A protein surface crowded with charged and polar side chains is awkward to bind. Those groups are already comfortable in water, so a binder that covers them has to replace the hydrogen bonds it takes away, while finding a little nonpolar surface to rest against. That was the problem posed by a mostly helical site on an Asp23/Gls24 family envelope stress response protein from Micrococcales.

The target, which may be one domain of that protein: MERIATIAASEVEGVVNTGSGLNQVMGHRYPKADATMAGDRCRIHVEIAIAWPHPLGQVCRQVRDEVRHRVTNLVDLHVDAVDVTAAKVVHVPEPKQKRVQ

The starting binder, a nanobody of 120 residues: QVQLQESGGGLVQPGGSLRLSCAASGLTYDGNGMSWYRQAPGKERELVATTSRYSRNPQYADSVKGRFTISRDNAKNTVSLQMNSLKPEDTAVYYCNLKEYSDYGEDDYWGQGTQVTVSS

Here is the predicted structure of the unmutated complex.
Amino acid sequence: MERIATIAASEVEGVVNTGSGLNQVMGHRYPKADATMAGDRCRIHVEIAIAWPHPLGQVCRQVRDEVRHRVTNLVDLHVDAVDVTAAKVVHVPEPKQKRVQ
Amino acid sequence: QVQLQESGGGLVQPGGSLRLSCAASGLTYDGNGMSWYRQAPGKERELVATTSRYSRNPQYADSVKGRFTISRDNAKNTVSLQMNSLKPEDTAVYYCNLKEYSDYGEDDYWGQGTQVTVSS
Repeated sequence: MERIATIAASEVEGVVNTGSGLNQVMGHRYPKADATMAGDRCRIHVEIAIAWPHPLGQVCRQVRDEVRHRVTNLVDLHVDAVDVTAAKVVHVPEPKQKRVQ
Repeated sequence: QVQLQESGGGLVQPGGSLRLSCAASGLTYDGNGMSWYRQAPGKERELVATTSRYSRNPQYADSVKGRFTISRDNAKNTVSLQMNSLKPEDTAVYYCNLKEYSDYGEDDYWGQGTQVTVSS
């Protein structure tokens, strides 16, 4: 469940993977997910890091929809809610680009 | 309000190909996912392939991986299923499914189904 949610979140444009084994100061990896189960029902909370300048509200809504989609279609559970928190905003260096002559 | 229009079913020989299409209209929300399901006689309906508006990574049933490809045109809200290397066990009614997502959950819509028959 939680792994499915974090994978789905990571596939949305603007969502980045943060934290590393070399950076103990951060202490957190994003996306991360928590699921609360009650019988065949669940609630999911996802925390994400967003690459600046992507719009936070839009990215969060897209993550909510994508997580619900992935869980609803791949797991036989009723999803009561998906809540998304923009926990961090990061600057991601742009890749080198070739110039057209 | 939401309407799904399916096309592309038919009779084909083993090893052949078919392409299914499904167009959605009347959507209220931006967030949605589109899927293909199939149901063979005497069996339960099963997921074949699924994709969503925002994901680049469609998901497939194990039995069709490498043979079927789902694709989506977000501007037209149209999903297609390219079915290659068809086998008799792929014979089924194929259903288009759309889930529309909101703050309050999801709404589920189904097409009428299109028959795919793989036979000599």

All structures and binding effects here were computational predictions, with no experimental measurements behind them. Numbering runs sequentially along each chain and follows no antibody scheme.

At the start, the nanobody's CDR2 loop lay against target Glu11, Gln62, Glu66, His69, Arg70 and Leu74. In CDR3, Asp103 and Glu106 formed salt bridges with target Arg64 and Arg68, while Tyr101 rested on target Asp65, Arg68 and His69. Framework Tyr37 hydrogen-bonded to target Asn73. A script chose the substitutions, applying each set to the best design so far.

## Design 1: positions 55 and 105

S55A+G105R was far inferior to the starting nanobody by the score, and gave no reliable model of the complex. In CDR2, Ser55 had hydrogen-bonded to target Glu11 and Arg70 and leaned on Glu66. In CDR3, Gly105 had only grazed target Arg68. Losing a hydroxyl or placing one arginine near another could have hurt, but this pair could not separate those explanations.

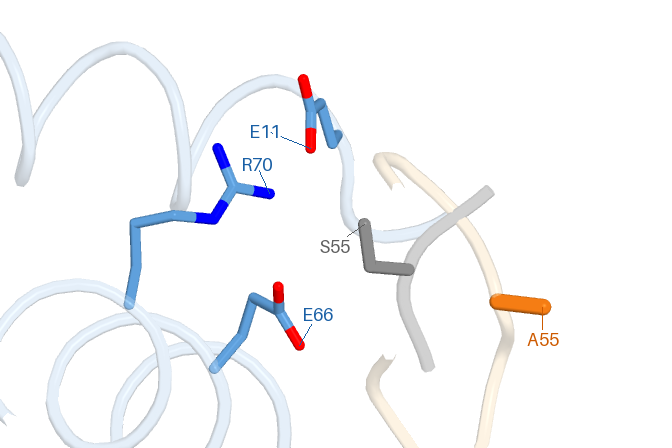
S55A laid onto the earlier pose near target Glu11, Glu66 and Arg70, with the old side chain gray, the new one orange and target residues blue. Each close-up shows one of several predicted models, with close polar atoms joined by dashes; only those that persist from model to model count as bonds in the text.

## Design 2: positions 51 and 55

T51K+S55A was superior by the score and became the best design so far. In CDR2, Thr51's backbone hydrogen bond to target His69 gave way to a faint touch from Lys51. Ala55 gave up serine's hydrogen bonds but packed against target Glu11 and Glu66, and binder Arg56 and Asn57 gained backbone hydrogen bonds with Glu11. The loop may have settled more favorably, though neither substitution could claim the credit alone.

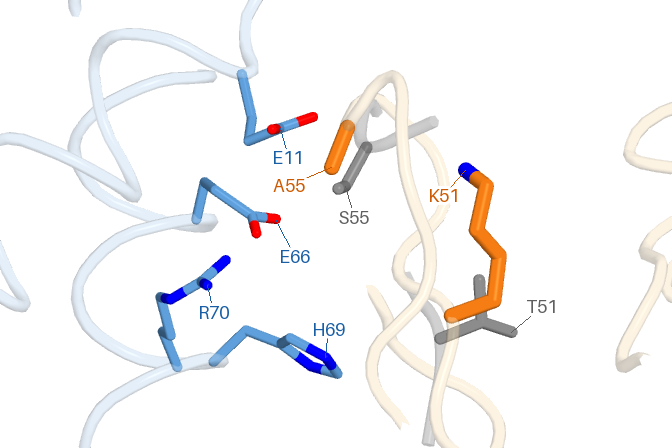
T51K+S55A with target Glu11, Glu66, His69 and Arg70.

## Design 3: positions 103 and 105

D103T+G105R proved far inferior by the score, with no trustworthy pose. Neutral threonine could not reproduce the salt bridge from binder Asp103 to target Arg64, and Arg105 added positive charge near target Arg68. Both changes plausibly made CDR3 a poorer match for this basic patch.

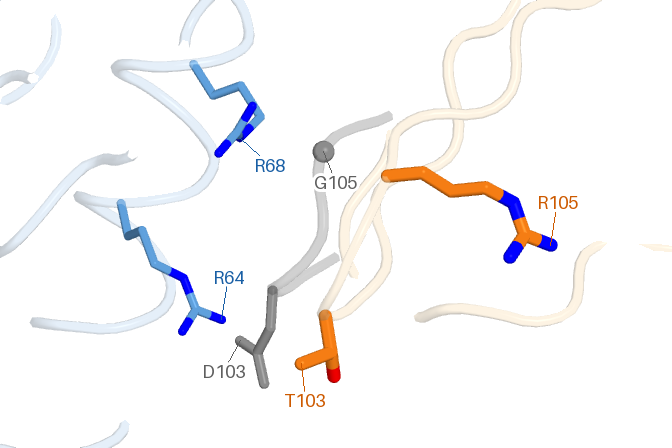
D103T+G105R with target Arg64 and Arg68.

## Design 4: positions 33 and 56

By the score, G33T+R56Y was far inferior, and its placement on the target was uncertain. Gly33 in CDR1 had just brushed target His69. Binder Arg56 had hydrogen-bonded to the backbone of target Ser10 and, through its own backbone, to Glu11. Threonine may have crowded the first position, or tyrosine may have disturbed the second.

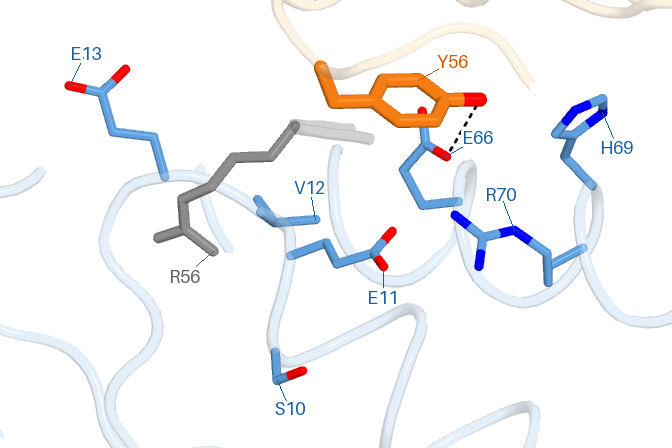
R56Y with target Ser10, Glu11, Val12 and neighboring residues.

## Design 5: position 105

G105R on its own was far inferior by the score, again without a dependable pose. This substitution was therefore enough to cause trouble in this background. Binder Gly105 had hardly touched target Arg68, so lost contacts explained little. Charge repulsion or reduced loop flexibility may have mattered.

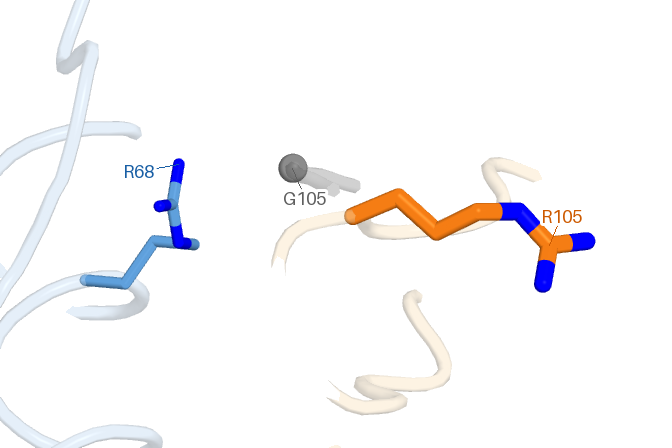
G105R beside target Arg68.

## Design 6: position 106

The conservative substitution E106D was inferior by the score. Binder Asp106 kept the salt bridge to target Arg68 and also packed against it, so the contacts offered no clear explanation. Aspartate is one methylene shorter than glutamate and may have made the same pairing with less comfortable geometry.

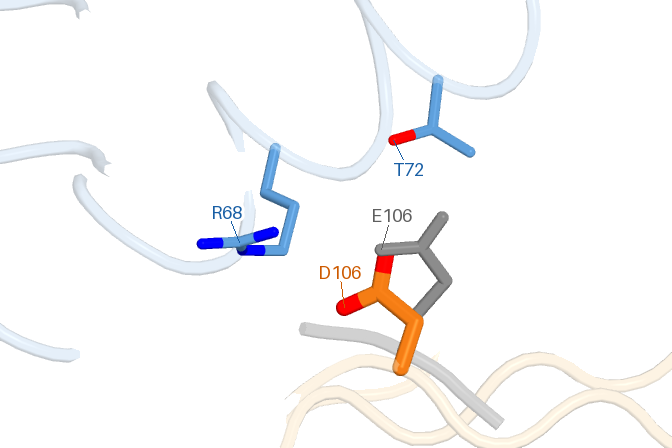
E106D with target Arg68 and Thr72.

## Design 7: positions 54 and 102

Y54F+S102V came out superior by the score and was carried forward. In CDR2, Phe54 packed on target Gln62 just as tyrosine had, suggesting that the ring was sufficient for that contact. In CDR3, Ser102 had skimmed target Arg68, whereas Val102 skimmed Arg64. Binder Glu106 gained packing against Arg68, and binder Lys99 lost its packing on target Thr72. Both substitutions removed a hydroxyl, possibly lowering the cost of shedding water, but their contributions were not separated.

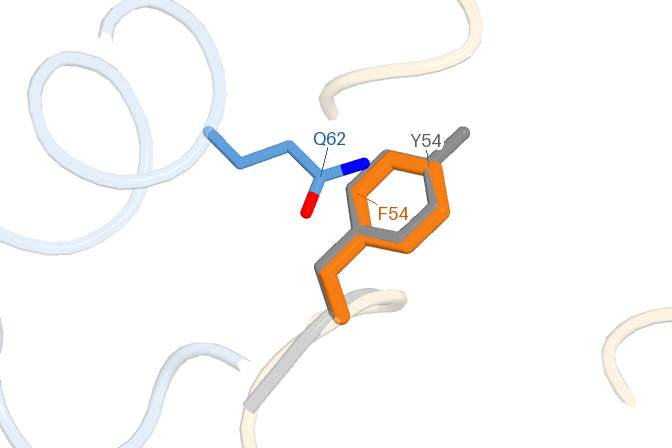
Y54F against target Gln62.

## Design 8: position 59

Shortening a CDR2 side chain with Q59N gave a design that was inferior by the score. Gln59 had packed against target Arg70 and Leu74, while Asn59 made a hydrogen bond to Arg70 and lost that packing. The longer side chain's reach was apparently worth more than the new polar contact.

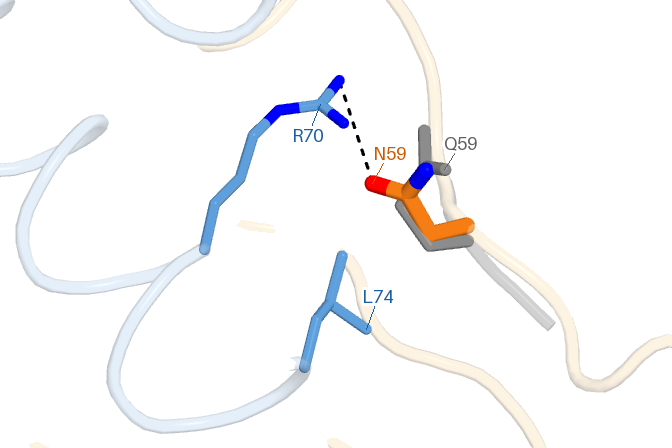
Q59N with target Arg70 and Leu74.

## Design 9: position 105

G105R, now made alongside Phe54 and Val102, was about level by the score and was not kept. Like glycine, Arg105 only brushed target Arg68. Binder Tyr104 gained a backbone hydrogen bond to Arg68 and packing on target Ala81, while binder Glu106 shifted its packing from Arg68 to target Thr72. This version of CDR3 seemed able to accommodate the arginine, so the earlier penalty depended on context and could not be put down to charge alone.

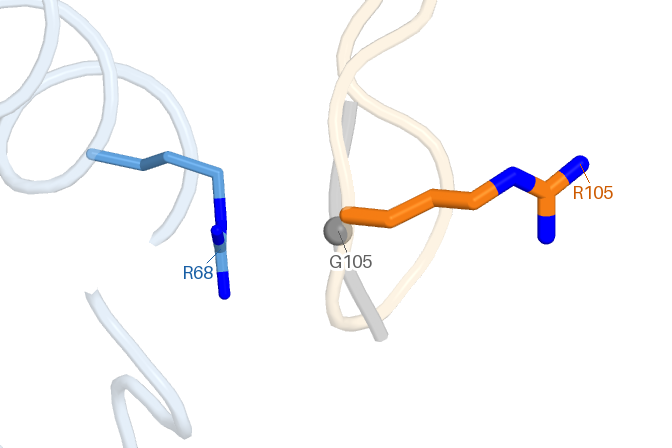
G105R near target Arg68.

## Design 10: positions 50 and 55

T50K+A55V was far inferior by the score and yielded no convincing complex. In CDR2, Thr50 had hydrogen-bonded to target His69, and Ala55 had rested on target Glu66. Both replacements were larger, and lysine also exchanged a short hydrogen-bonding group for a long, charged one. Either could have upset the fit.

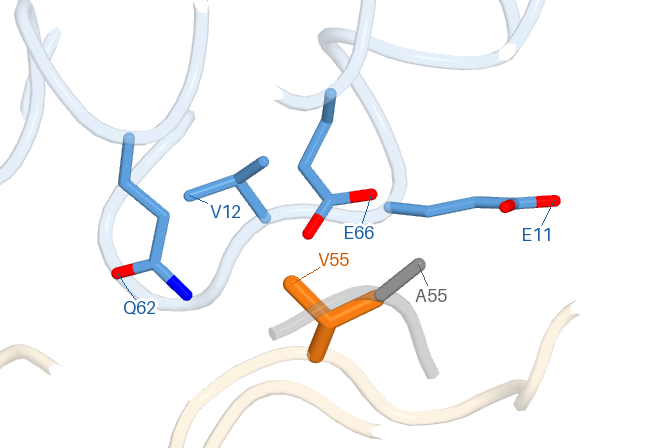
A55V with target Glu11, Val12, Gln62 and Glu66.

## Design 11: position 33

With G33K, the nanobody was far inferior by the score and could not be placed with confidence. Binder Gly33 had sat at the edge of contact with target His69. Together with the earlier threonine variant, this suggested little room for a side chain, or a backbone shape that needed glycine.

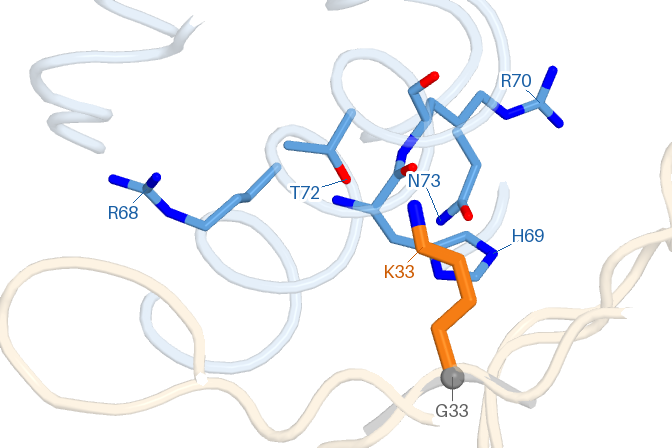
G33K laid onto the earlier pose near target Arg68, His69, Arg70, Thr72 and Asn73.

## Design 12: position 55

A55V alone was superior by the score and became the best design so far. Binder Ala55 had by then packed only on target Glu66, whereas valine reached Glu11, Val12 and Glu66. Its branched side chain probably suited the nonpolar surface offered by Val12 and the glutamates' carbon stems. Binder Thr50 also gained packing on target Asn73, although binder Arg56 lost its hydrogen bonds to target Ser10 and Glu11. The result pointed to T50K as the likely problem in design 10.

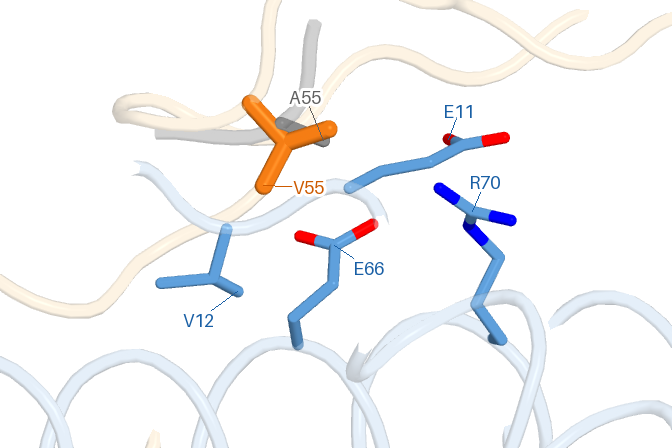
A55V with target Glu11, Val12, Glu66 and Arg70.

## Design 13: positions 55 and 97

The pair V55Q+N97Y was far inferior by the score, leaving no credible pose. Glutamine put a longer, polar side chain where binder Val55 had fitted against target Glu11, Val12 and Glu66. Tyrosine added a large ring in CDR3, where Asn97 had lightly touched target Asn73. Lost packing and crowding were both plausible causes.

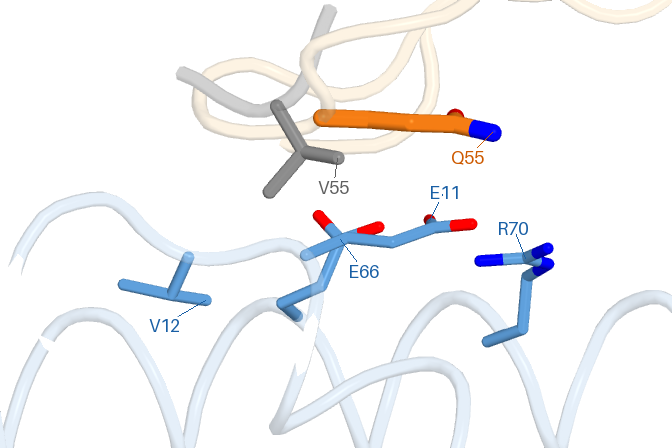
V55Q with target Glu11, Val12, Glu66 and Arg70.

## Design 14: positions 105 and 106

G105D+E106D was far inferior by the score. Both binder aspartates made only glancing contact with target Arg68, and the salt bridge from position 106 disappeared. Binder Lys99 moved its packing from target Asn73 to Thr72, and binder Tyr101 gained a hydrogen bond to Asn73. Extra negative charge near an arginine apparently could not stand in for a well-placed carboxylate.

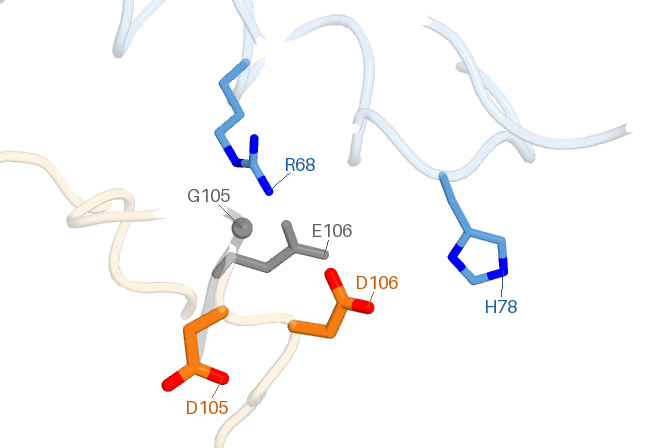
G105D+E106D near target Arg68 and His78, with the old binder laid onto the new pose.

## Design 15: positions 50 and 99

Judged by the score, T50H+K99I was far inferior, and no reliable pose emerged. Binder Thr50 had hydrogen-bonded to target His69 and packed on Asn73, and binder Lys99 now both packed on and hydrogen-bonded to Asn73. Histidine may have been too bulky, and isoleucine's side chain could not donate a hydrogen bond.

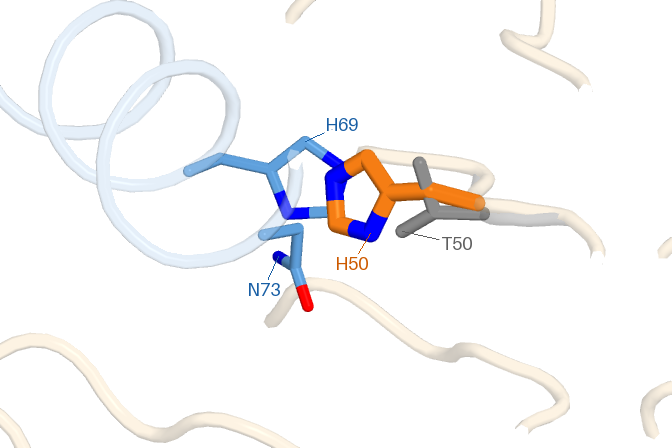
T50H laid onto the earlier pose beside target His69 and Asn73.

## Design 16: positions 99 and 106

K99T+E106S was also far inferior by the score, with the binding arrangement unresolved. Two long, charged CDR3 side chains became short and neutral. Threonine probably lacked lysine's reach to target Asn73, and serine could not form a salt bridge with target Arg68. How the damage was divided remained unknown.

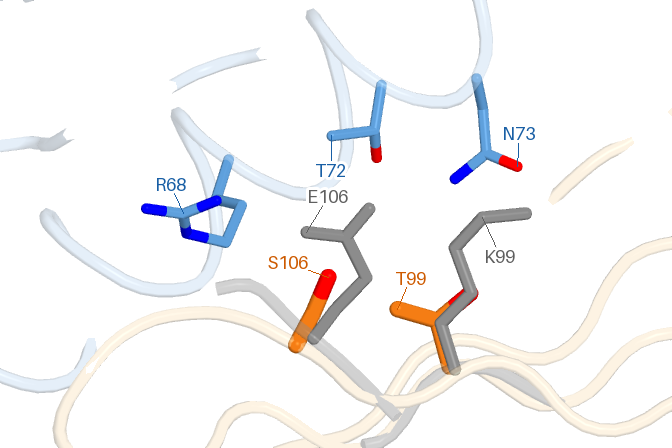
K99T+E106S laid onto the earlier pose with target Arg68, Thr72 and Asn73.

## Design 17: position 51

K51A was inferior by the score, although lysine and alanine alike scarcely touched target His69. The changes appeared elsewhere: binder Thr50 and Lys99 lost packing on target Asn73, and binder Gln59 lost a hydrogen bond it had acquired to target Arg70. Binder Tyr101 gained one to Asn73. Lys51 may have helped indirectly, by positioning its neighbors.

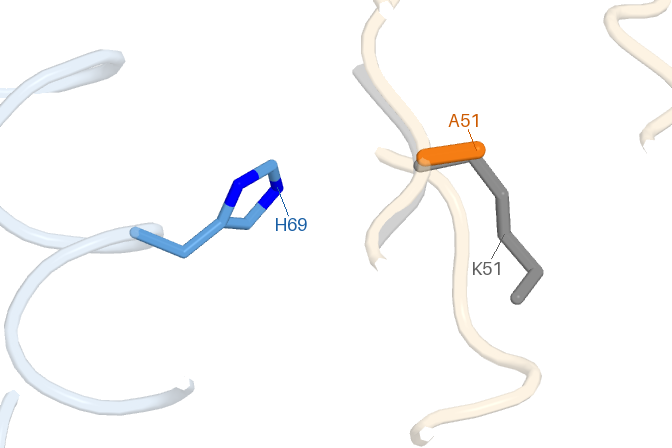
K51A next to target His69.

## Design 18: positions 31 and 55

G31N+V55T was far inferior by the score. In CDR1, Asn31 hydrogen-bonded to and packed on target Asp65, which glycine had only grazed. Binder Thr55 hydrogen-bonded to and packed on target Glu66, but lost valine's contacts with Glu11 and Val12. Packing also disappeared between binder Phe54 and target Gln62, and between binder Lys99 and target Asn73. The new hydrogen bonds apparently did not repay those losses, though neither substitution was isolated.

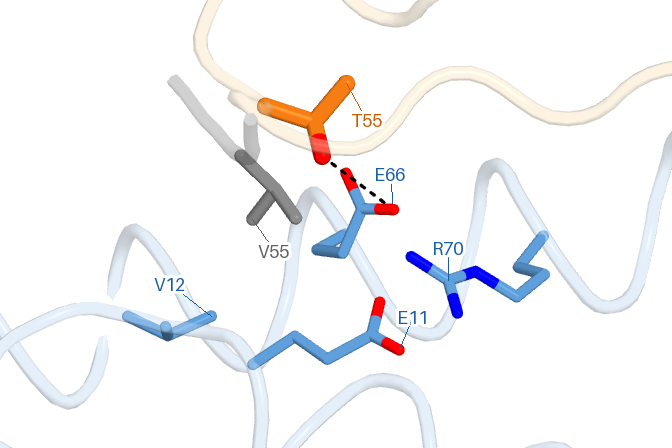
V55T with target Glu11, Val12, Glu66 and Arg70.

## What this target wants from a binder

The best design overall was design 12, carrying T51K+Y54F+S55V+S102V relative to the start. It was far superior to the starting nanobody by the score, and its interface was predicted with confidence.

Its sequence: QVQLQESGGGLVQPGGSLRLSCAASGLTYDGNGMSWYRQAPGKERELVATKSRFVRNPQYADSVKGRFTISRDNAKNTVSLQMNSLKPEDTAVYYCNLKEYVDYGEDDYWGQGTQVTVSS

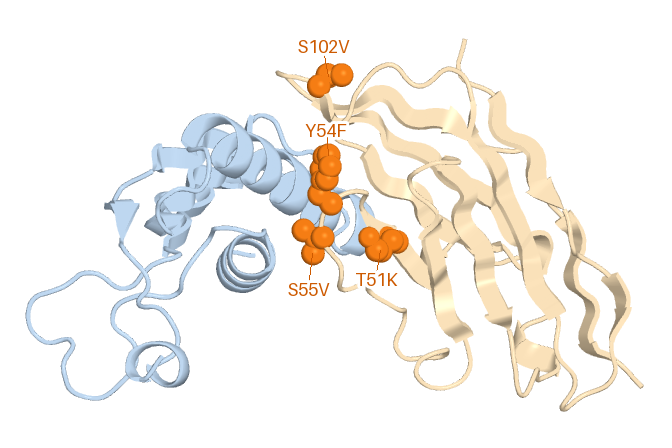
The whole final complex, with the target pale blue, the binder pale orange and side chains that differ from the start as orange spheres.

The predictions favored compact nonpolar packing in CDR2, with valine at binder position 55 against target Glu11, Val12 and Glu66. They also favored an aromatic ring at 54 over target Gln62, glutamine's reach at 59 toward target Arg70 and Leu74, and lysine over alanine at 51. Val102 in CDR3 was retained, but never tested alone.

The modelled center of the interface was polar. Binder Thr50, Ser52 and Tyr101 hydrogen-bonded to target His69, while binder Ser35, Tyr37 and Lys99 did the same for target Asn73, with binder Leu47 packed alongside. Binder Ser52 and Asn57 supplied hydrogen bonds to target Glu66 and Glu11, respectively. The target's Arg64 and Arg68 were met by binder Asp103 and Glu106, with glutamate preferred to aspartate at 106.

The predictions argued against side chains at binder position 33, bulk at 50, shortening at 59, 99 or 106, and swapping Val55 for a polar residue, although several of these warnings rested on paired substitutions. Arginine at 105 was neutral at best. Across this charged surface, they favored side chains of the right length and shape over simply adding charges or hydrogen bonds.